Side-chain swaps in a minibinder against a Shewanella STAS domain protein

The target is a STAS domain-containing protein from Shewanella.

Target sequence: MAQFRNDDGYCYLTGRLAHSDVITLWPSREQLISADTQCIDCSGLDYIDSAGVAMLAQLVVKHQCAQLTFKMLPLQTQKLIDLYDLQAFFPEEAQ

Starting binder: MRRRMERVLDRLEAVVEAASPDEEDEIRYYAQGALELILVLSEAAGVEDRFARLVSPDRIKEIAARGTRDQILSLIRAIRRVVRQ

Computed backbone of the complex, before any changes:
Amino acid sequence: MAQFRNDDGYCYLTGRLAHSDVITLWPSREQLISADTQCIDCSGLDYIDSAGVAMLAQLVVKHQCAQLTFKMLPLQTQKLIDLYDLQAFFPEEAQ
Amino acid sequence: MRRRMERVLDRLEAVVEAASPDEEDEIRYYAQGALELILVLSEAAGVEDRFARLVSPDRIKEIAARGTRDQILSLIRAIRRVVRQ
């Protein structure tokens, strides 16, 4: 199951974020990232599916204190973003 | 917002219609993701109340665990009706 580790404006997302993990994490989703989080770093994300993509999109929608960006989104995530036209929910951190 | 929701619904419907009778676990997985996306899109557009009876966390959990092909198809049609107003 995926872990969200908050560290000074970054949240490091590691592990697996799939259908069953999303069911478990959904009730507490508003507490997974800090109010001051600016970027979710996905470099440690091993697996994600469409439920995981939806959950990440919801974190963006509910995050009111700052714009939320993503770093190192997996190719599978990018394919799902393209499939559903979700690019607006997944801005990448500036290079 | 409406175009994204229609796209989500169209792709889920295509998966469900292509699925064989013994693939109900697959359509439940796709349905969960799609319904979660509809919920998120309704929240982003500030219209979640219009979808609340059809797409709630509890309803999505039920569909993911025990949803039938017919229940999912009926839900797609009901959601599409709300999307189109």

All structures and binding outcomes here are a computational model's predictions, not experimental observations.

Round 1. A44I ranked worse than the starting binder. Alanine had rested against target F89, and isoleucine also reached target V61. However, binder L41 came off F89 and binder E43 stopped packing against target Q58, while binder V40 picked up target A54. The branched side chain may have crowded its neighbours on helix 2.

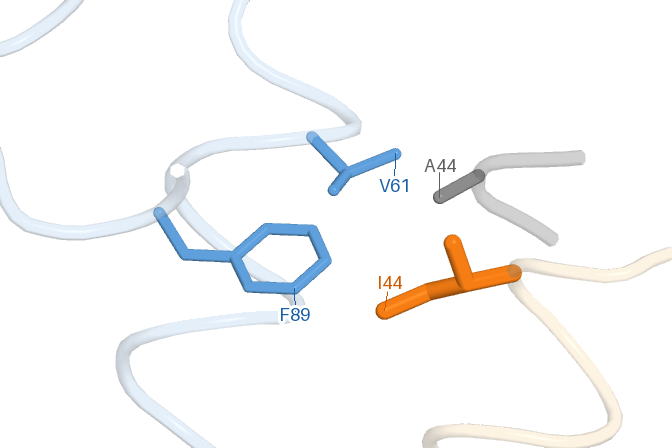
A44I beside target V61 and F89, with the old side chain in gray, the new one in orange and target residues in blue. Dashes in these pictures mark polar contacts in a single prediction; the description keeps to bonds found in a majority of the models.

Round 2. R4Q+R7M+V8I ranked far worse than the start, and the model could not place the binder reliably. On helix 1, R4 had made a salt bridge and a backbone hydrogen bond with target D85, while R7 and V8 lay against target Y84. Glutamine cannot form that salt bridge, a plausible cost, though no swap was tested separately.

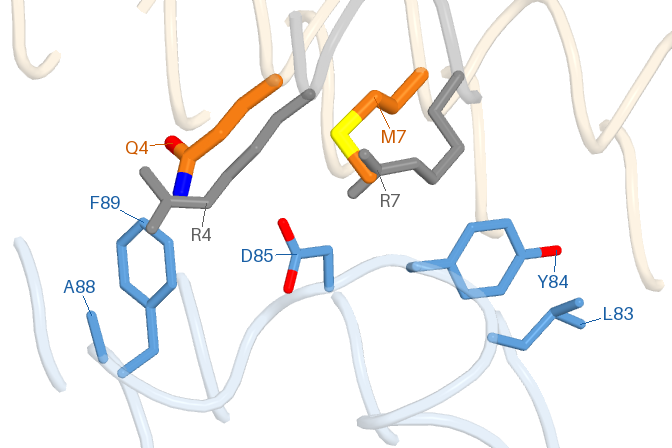
R4Q and R7M near target L83, Y84 and D85.

Round 3. R11H+A14E+Q32N ranked worse. Histidine kept the packing on target L83 and Y84 and added a hydrogen bond to Y84, while binder position 14 stayed out of contact. The shorter N32 still hydrogen bonded to target H19 but no longer reached target I23, and binder E43 lost its packing on target Q58. Which change mattered was unclear.

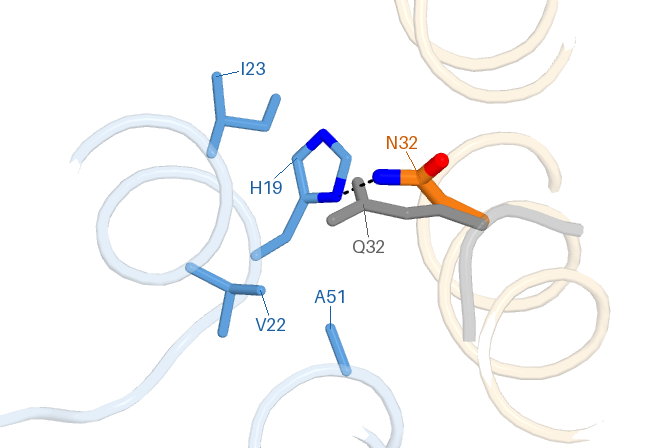
Q32N near target H19, V22 and I23.

Round 4. With Y29R+A44S+K61R, the design ranked far worse and had no dependable binding pose. Binder Y29 had leaned on target H19, A44 on target F89, and K61 had only grazed target I23. A polar serine may suit the phenylalanine ring poorly, but its effect was not isolated.

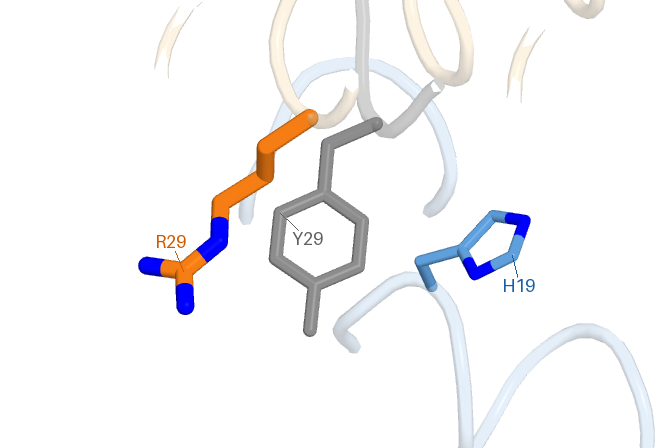
Y29R beside target H19.

Round 5. R11K+L41N+K61G ranked worse. Lysine still lay against target L83 and Y84, but N41 gave up leucine's hydrophobic contact with target F89, and G61 merely brushed target H19. The binder shifted, bringing its V15 to target L83 and its Y29 to target S50, while its R4 lost all contact with target D85. Losing the F89 and D85 contacts may have outweighed those gains.

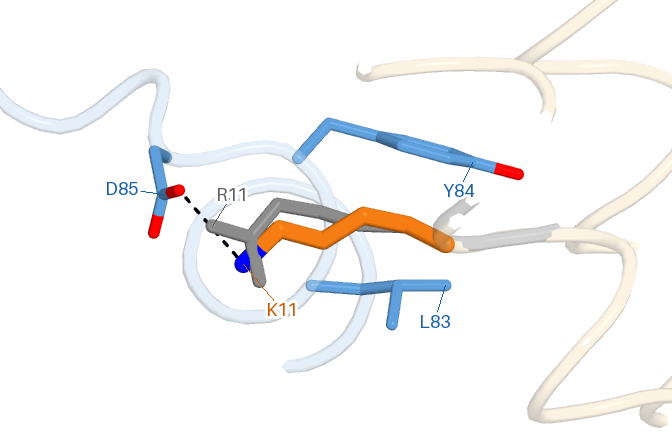
R11K near target L83, Y84 and D85, with the old binder laid onto the new pose.

Round 6. R11W+E36K+L37M came out far worse, with no trustworthy pose. The original residues had covered target L83 and Y84 (R11), W26 (E36), and A54 and Y84 (L37). Added bulk, a reversed charge and a more flexible hydrophobic side chain arrived together, so the cause could not be assigned.

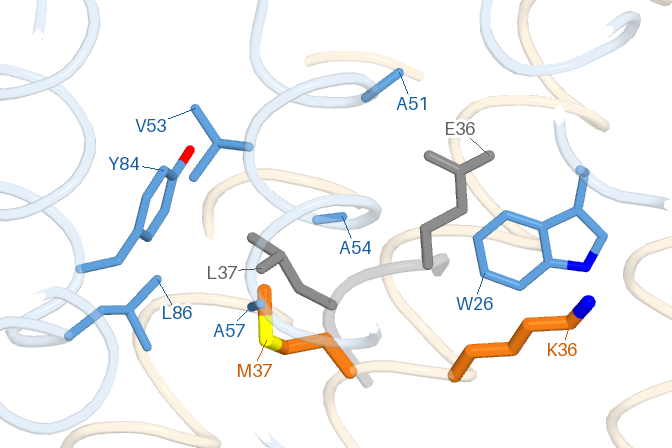
L37M and E36K near target W26, A54 and Y84.

Round 7. R7N+Y29I+L39F also ranked far worse and left the binder's placement uncertain. Binder R7 had lain against target Y84 and Y29 against target H19, with L39 just skimming target W26. Asparagine may be too short to cover Y84, although either of the other swaps could have been responsible.

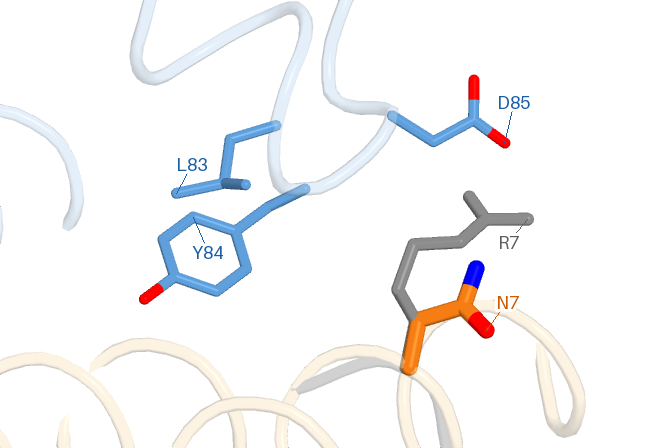
R7N near target L83, Y84 and D85, with the variant laid onto the earlier design's pose.

Round 8. E36Y ranked far better and replaced the start as the running best. Glutamate, in helix 2, had packed only on target W26, whereas tyrosine covered both W26 and V22. Binder V40 also gained target A54, and binder E43 stopped packing on target Q58. An aromatic ring probably suits this nonpolar patch better than a carboxylate, which is costly to pull out of water.

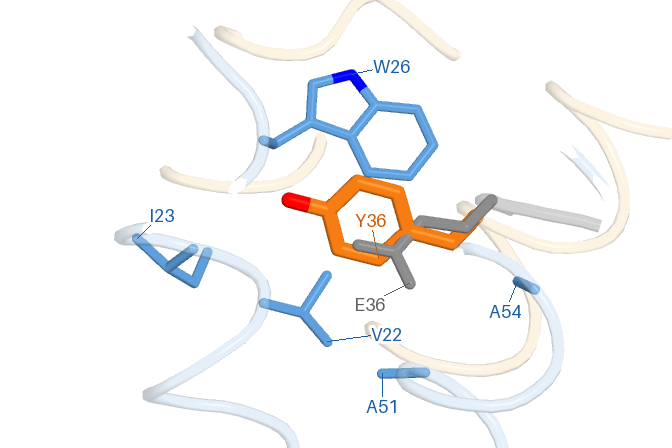
E36Y beside target V22 and W26.

Round 9. Q32N ranked about level with the running best and was not kept. Asparagine stayed against target H19 but lost glutamine's hydrogen bond to the H19 backbone and its contact with target I23. Those interactions apparently added little to predicted binding.

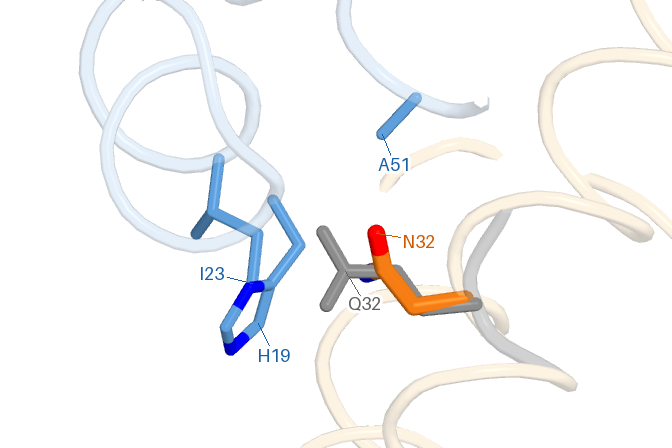
Q32N near target H19 and I23.

Round 10. Y29R+Q32N+A64S ranked better, and all three swaps joined Y36 in the running best. Binder Y29 had been packing against and hydrogen bonding with target H19 and D49, but arginine kept only the H19 packing. N32 likewise touched only H19, and S64, on helix 4, newly grazed target I23. The contacts did not explain the gain. Since Q32N alone had been neutral, the other swaps or the combination presumably mattered. Y29R had also been in round 4, so that result could not be read as a general penalty for arginine here.

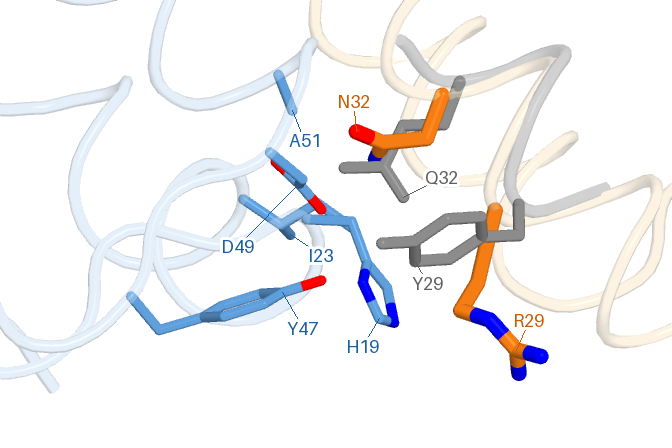
Q32N and Y29R near target H19, I23 and D49.

Round 11. R11H+D25F+R53G left the ranking essentially unchanged and was not carried forward. Histidine covered target L83 and Y84 as arginine had. Binder positions 25 and 53 had no lasting target contact before or after, which probably explains why such drastic swaps were tolerated.

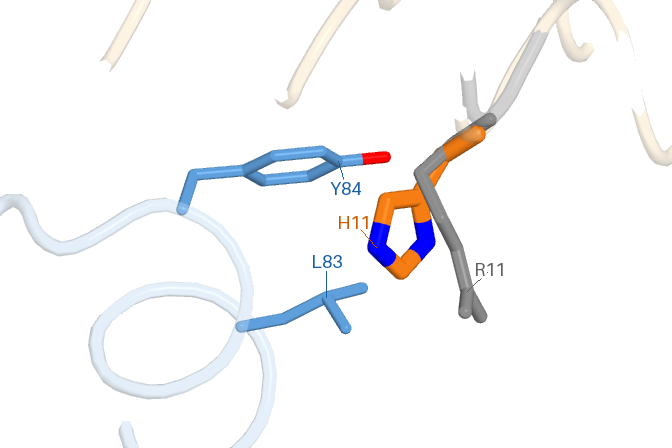
R11H beside target L83 and Y84.

Round 12. N32H ranked far worse than the running best. Histidine touched more of the target than asparagine had, adding V22 and I23 to H19. Meanwhile, binder L39 lost target W26 and binder K61 lost target I23. The rigid ring may have wedged these surfaces apart where a short or flexible amide could fit. Extra contacts at one position did not make a better interface.

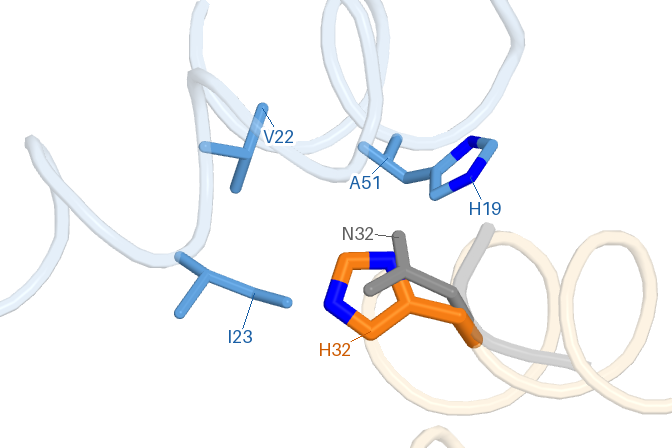
N32H near target H19, V22 and I23.

Round 13. R11H alone made no real difference to the ranking, so arginine stayed. Both side chains packed on target L83 and Y84, suggesting that this position did not need arginine's full positive charge.

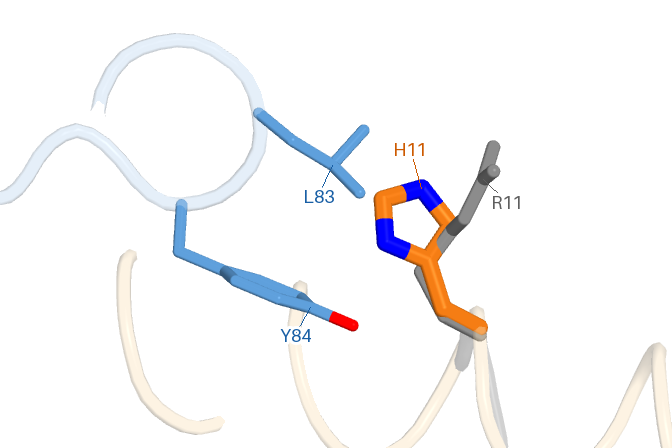
R11H against target L83 and Y84.

Round 14. E43D ranked about the same and was not adopted. Aspartate preserved the hydrogen bond to target Q58 and added a salt bridge to target K62. Such a pair may gain little if water already solvates both charges well.

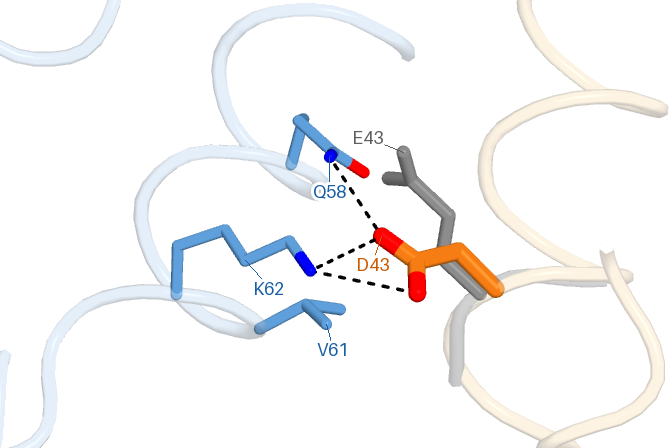
E43D near target Q58 and K62.

Round 15. R11H+E43D+V82E roughly tied with the running best, which stayed in place. Histidine added a hydrogen bond to target Y84, D43 again paired with target K62, and binder position 82 remained out of contact. Binder R7 lost its packing on Y84 and the hydrogen bond it had been making to the target L83 backbone. These changes may have cancelled, or each may have been minor.

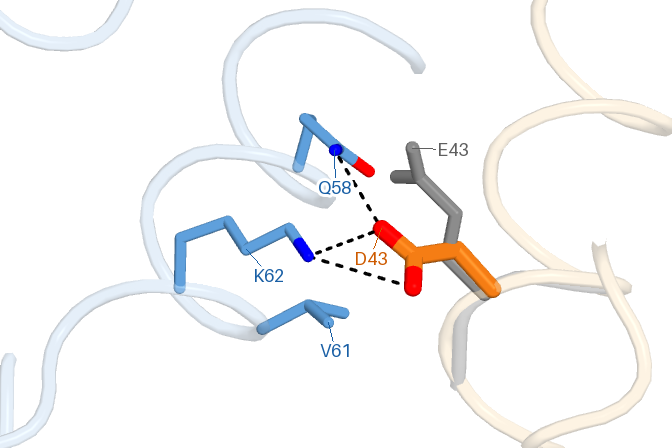
E43D beside target Q58, V61 and K62.

Round 16. R7Y+R11Y+P57M ranked far worse. Y7 kept target Y84 and reached target D85, but lacked arginine's hydrogen bond to the target L83 backbone. Y11 still covered L83 and Y84, and M57 sat on target W26 as proline had. Binder Y36 and A44 gained target A51 and V61 respectively, yet binder R4 lost its salt bridge to D85. That loss is a likelier explanation than the R7 bond, which had vanished harmlessly in round 15, though no swap here was isolated.

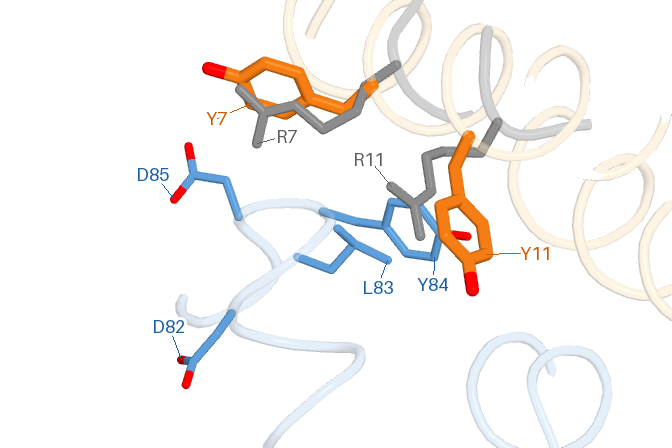
R7Y and R11Y near target L83, Y84 and D85.

Round 17. D25F ranked much like the running best and was left out. Aspartate had made no stable target contact, and phenylalanine only brushed target H19, probably burying too little surface to matter.

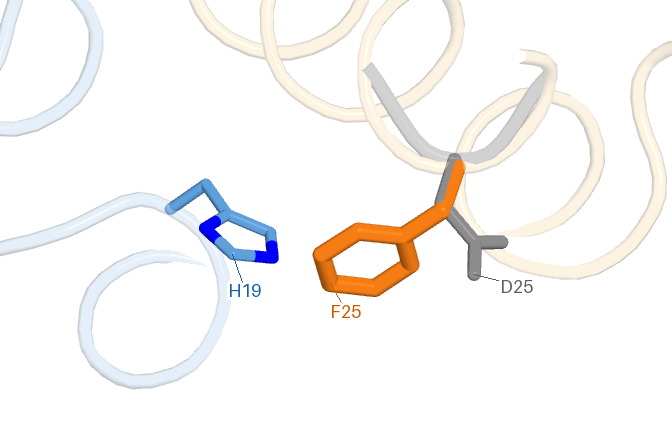
D25F near target H19.

Round 18. D70E had no appreciable effect on the ranking and was not retained. Neither acid at this helix 5 position made lasting contact with the target, consistent with a neutral swap.

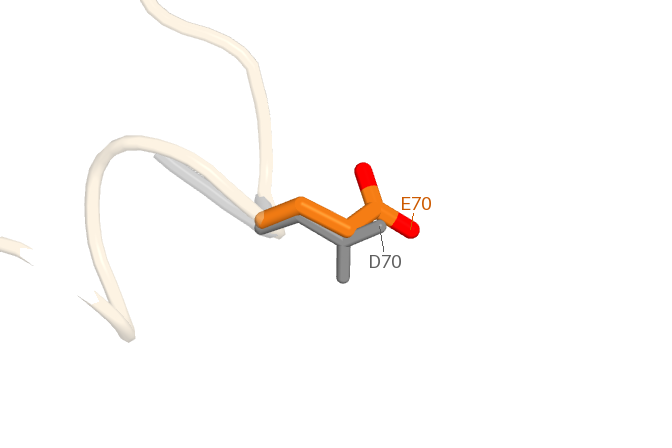
D70E, with no target residue close enough to be drawn.

The best design overall came from round 10 and carried Y29R+Q32N+E36Y+A64S. It ranked far better than the start, with a confidently predicted interface.

Final binder: MRRRMERVLDRLEAVVEAASPDEEDEIRRYANGALYLILVLSEAAGVEDRFARLVSPDRIKEISARGTRDQILSLIRAIRRVVRQ

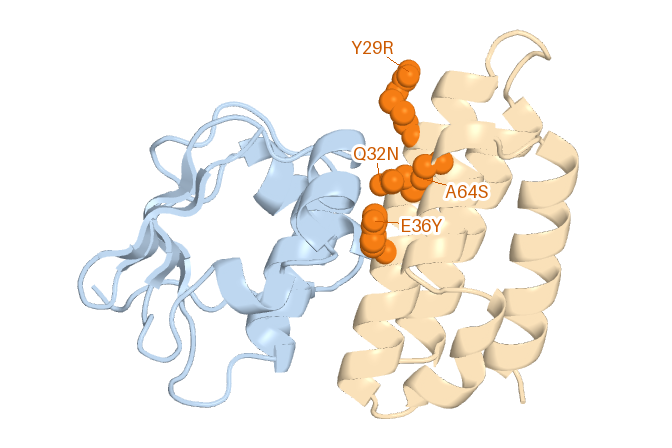
The final complex, with the target in pale blue, the binder in pale orange and side chains that differ from the start as orange spheres.

For this target, the predictions favor a largely nonpolar face on binder helix 2. The clearest preference was for tyrosine over glutamate at 36, covering target V22 and W26, with binder L39 and P57 also against W26. Binder L37, V40 and L41 supplied hydrophobic side chains for target A54, A57, Y84 and F89, and small A44 was preferred to isoleucine beside F89.

On helix 1, the predictions favor keeping R4 paired with target D85, since designs that lost this salt bridge ranked lower, though always with several swaps. Binder R7, V8 and R11 covered target L83 and Y84, with histidine an equal alternative at 11. Near target H19, the favored design had R29 and an amide at 32. Either acid worked at 43, opposite target Q58.

The predictions argue against histidine at 32, isoleucine at 44 and, less certainly, large aromatics at 7 and 11 or polar residues facing target F89. New contacts were generally a poor trade when they displaced existing ones.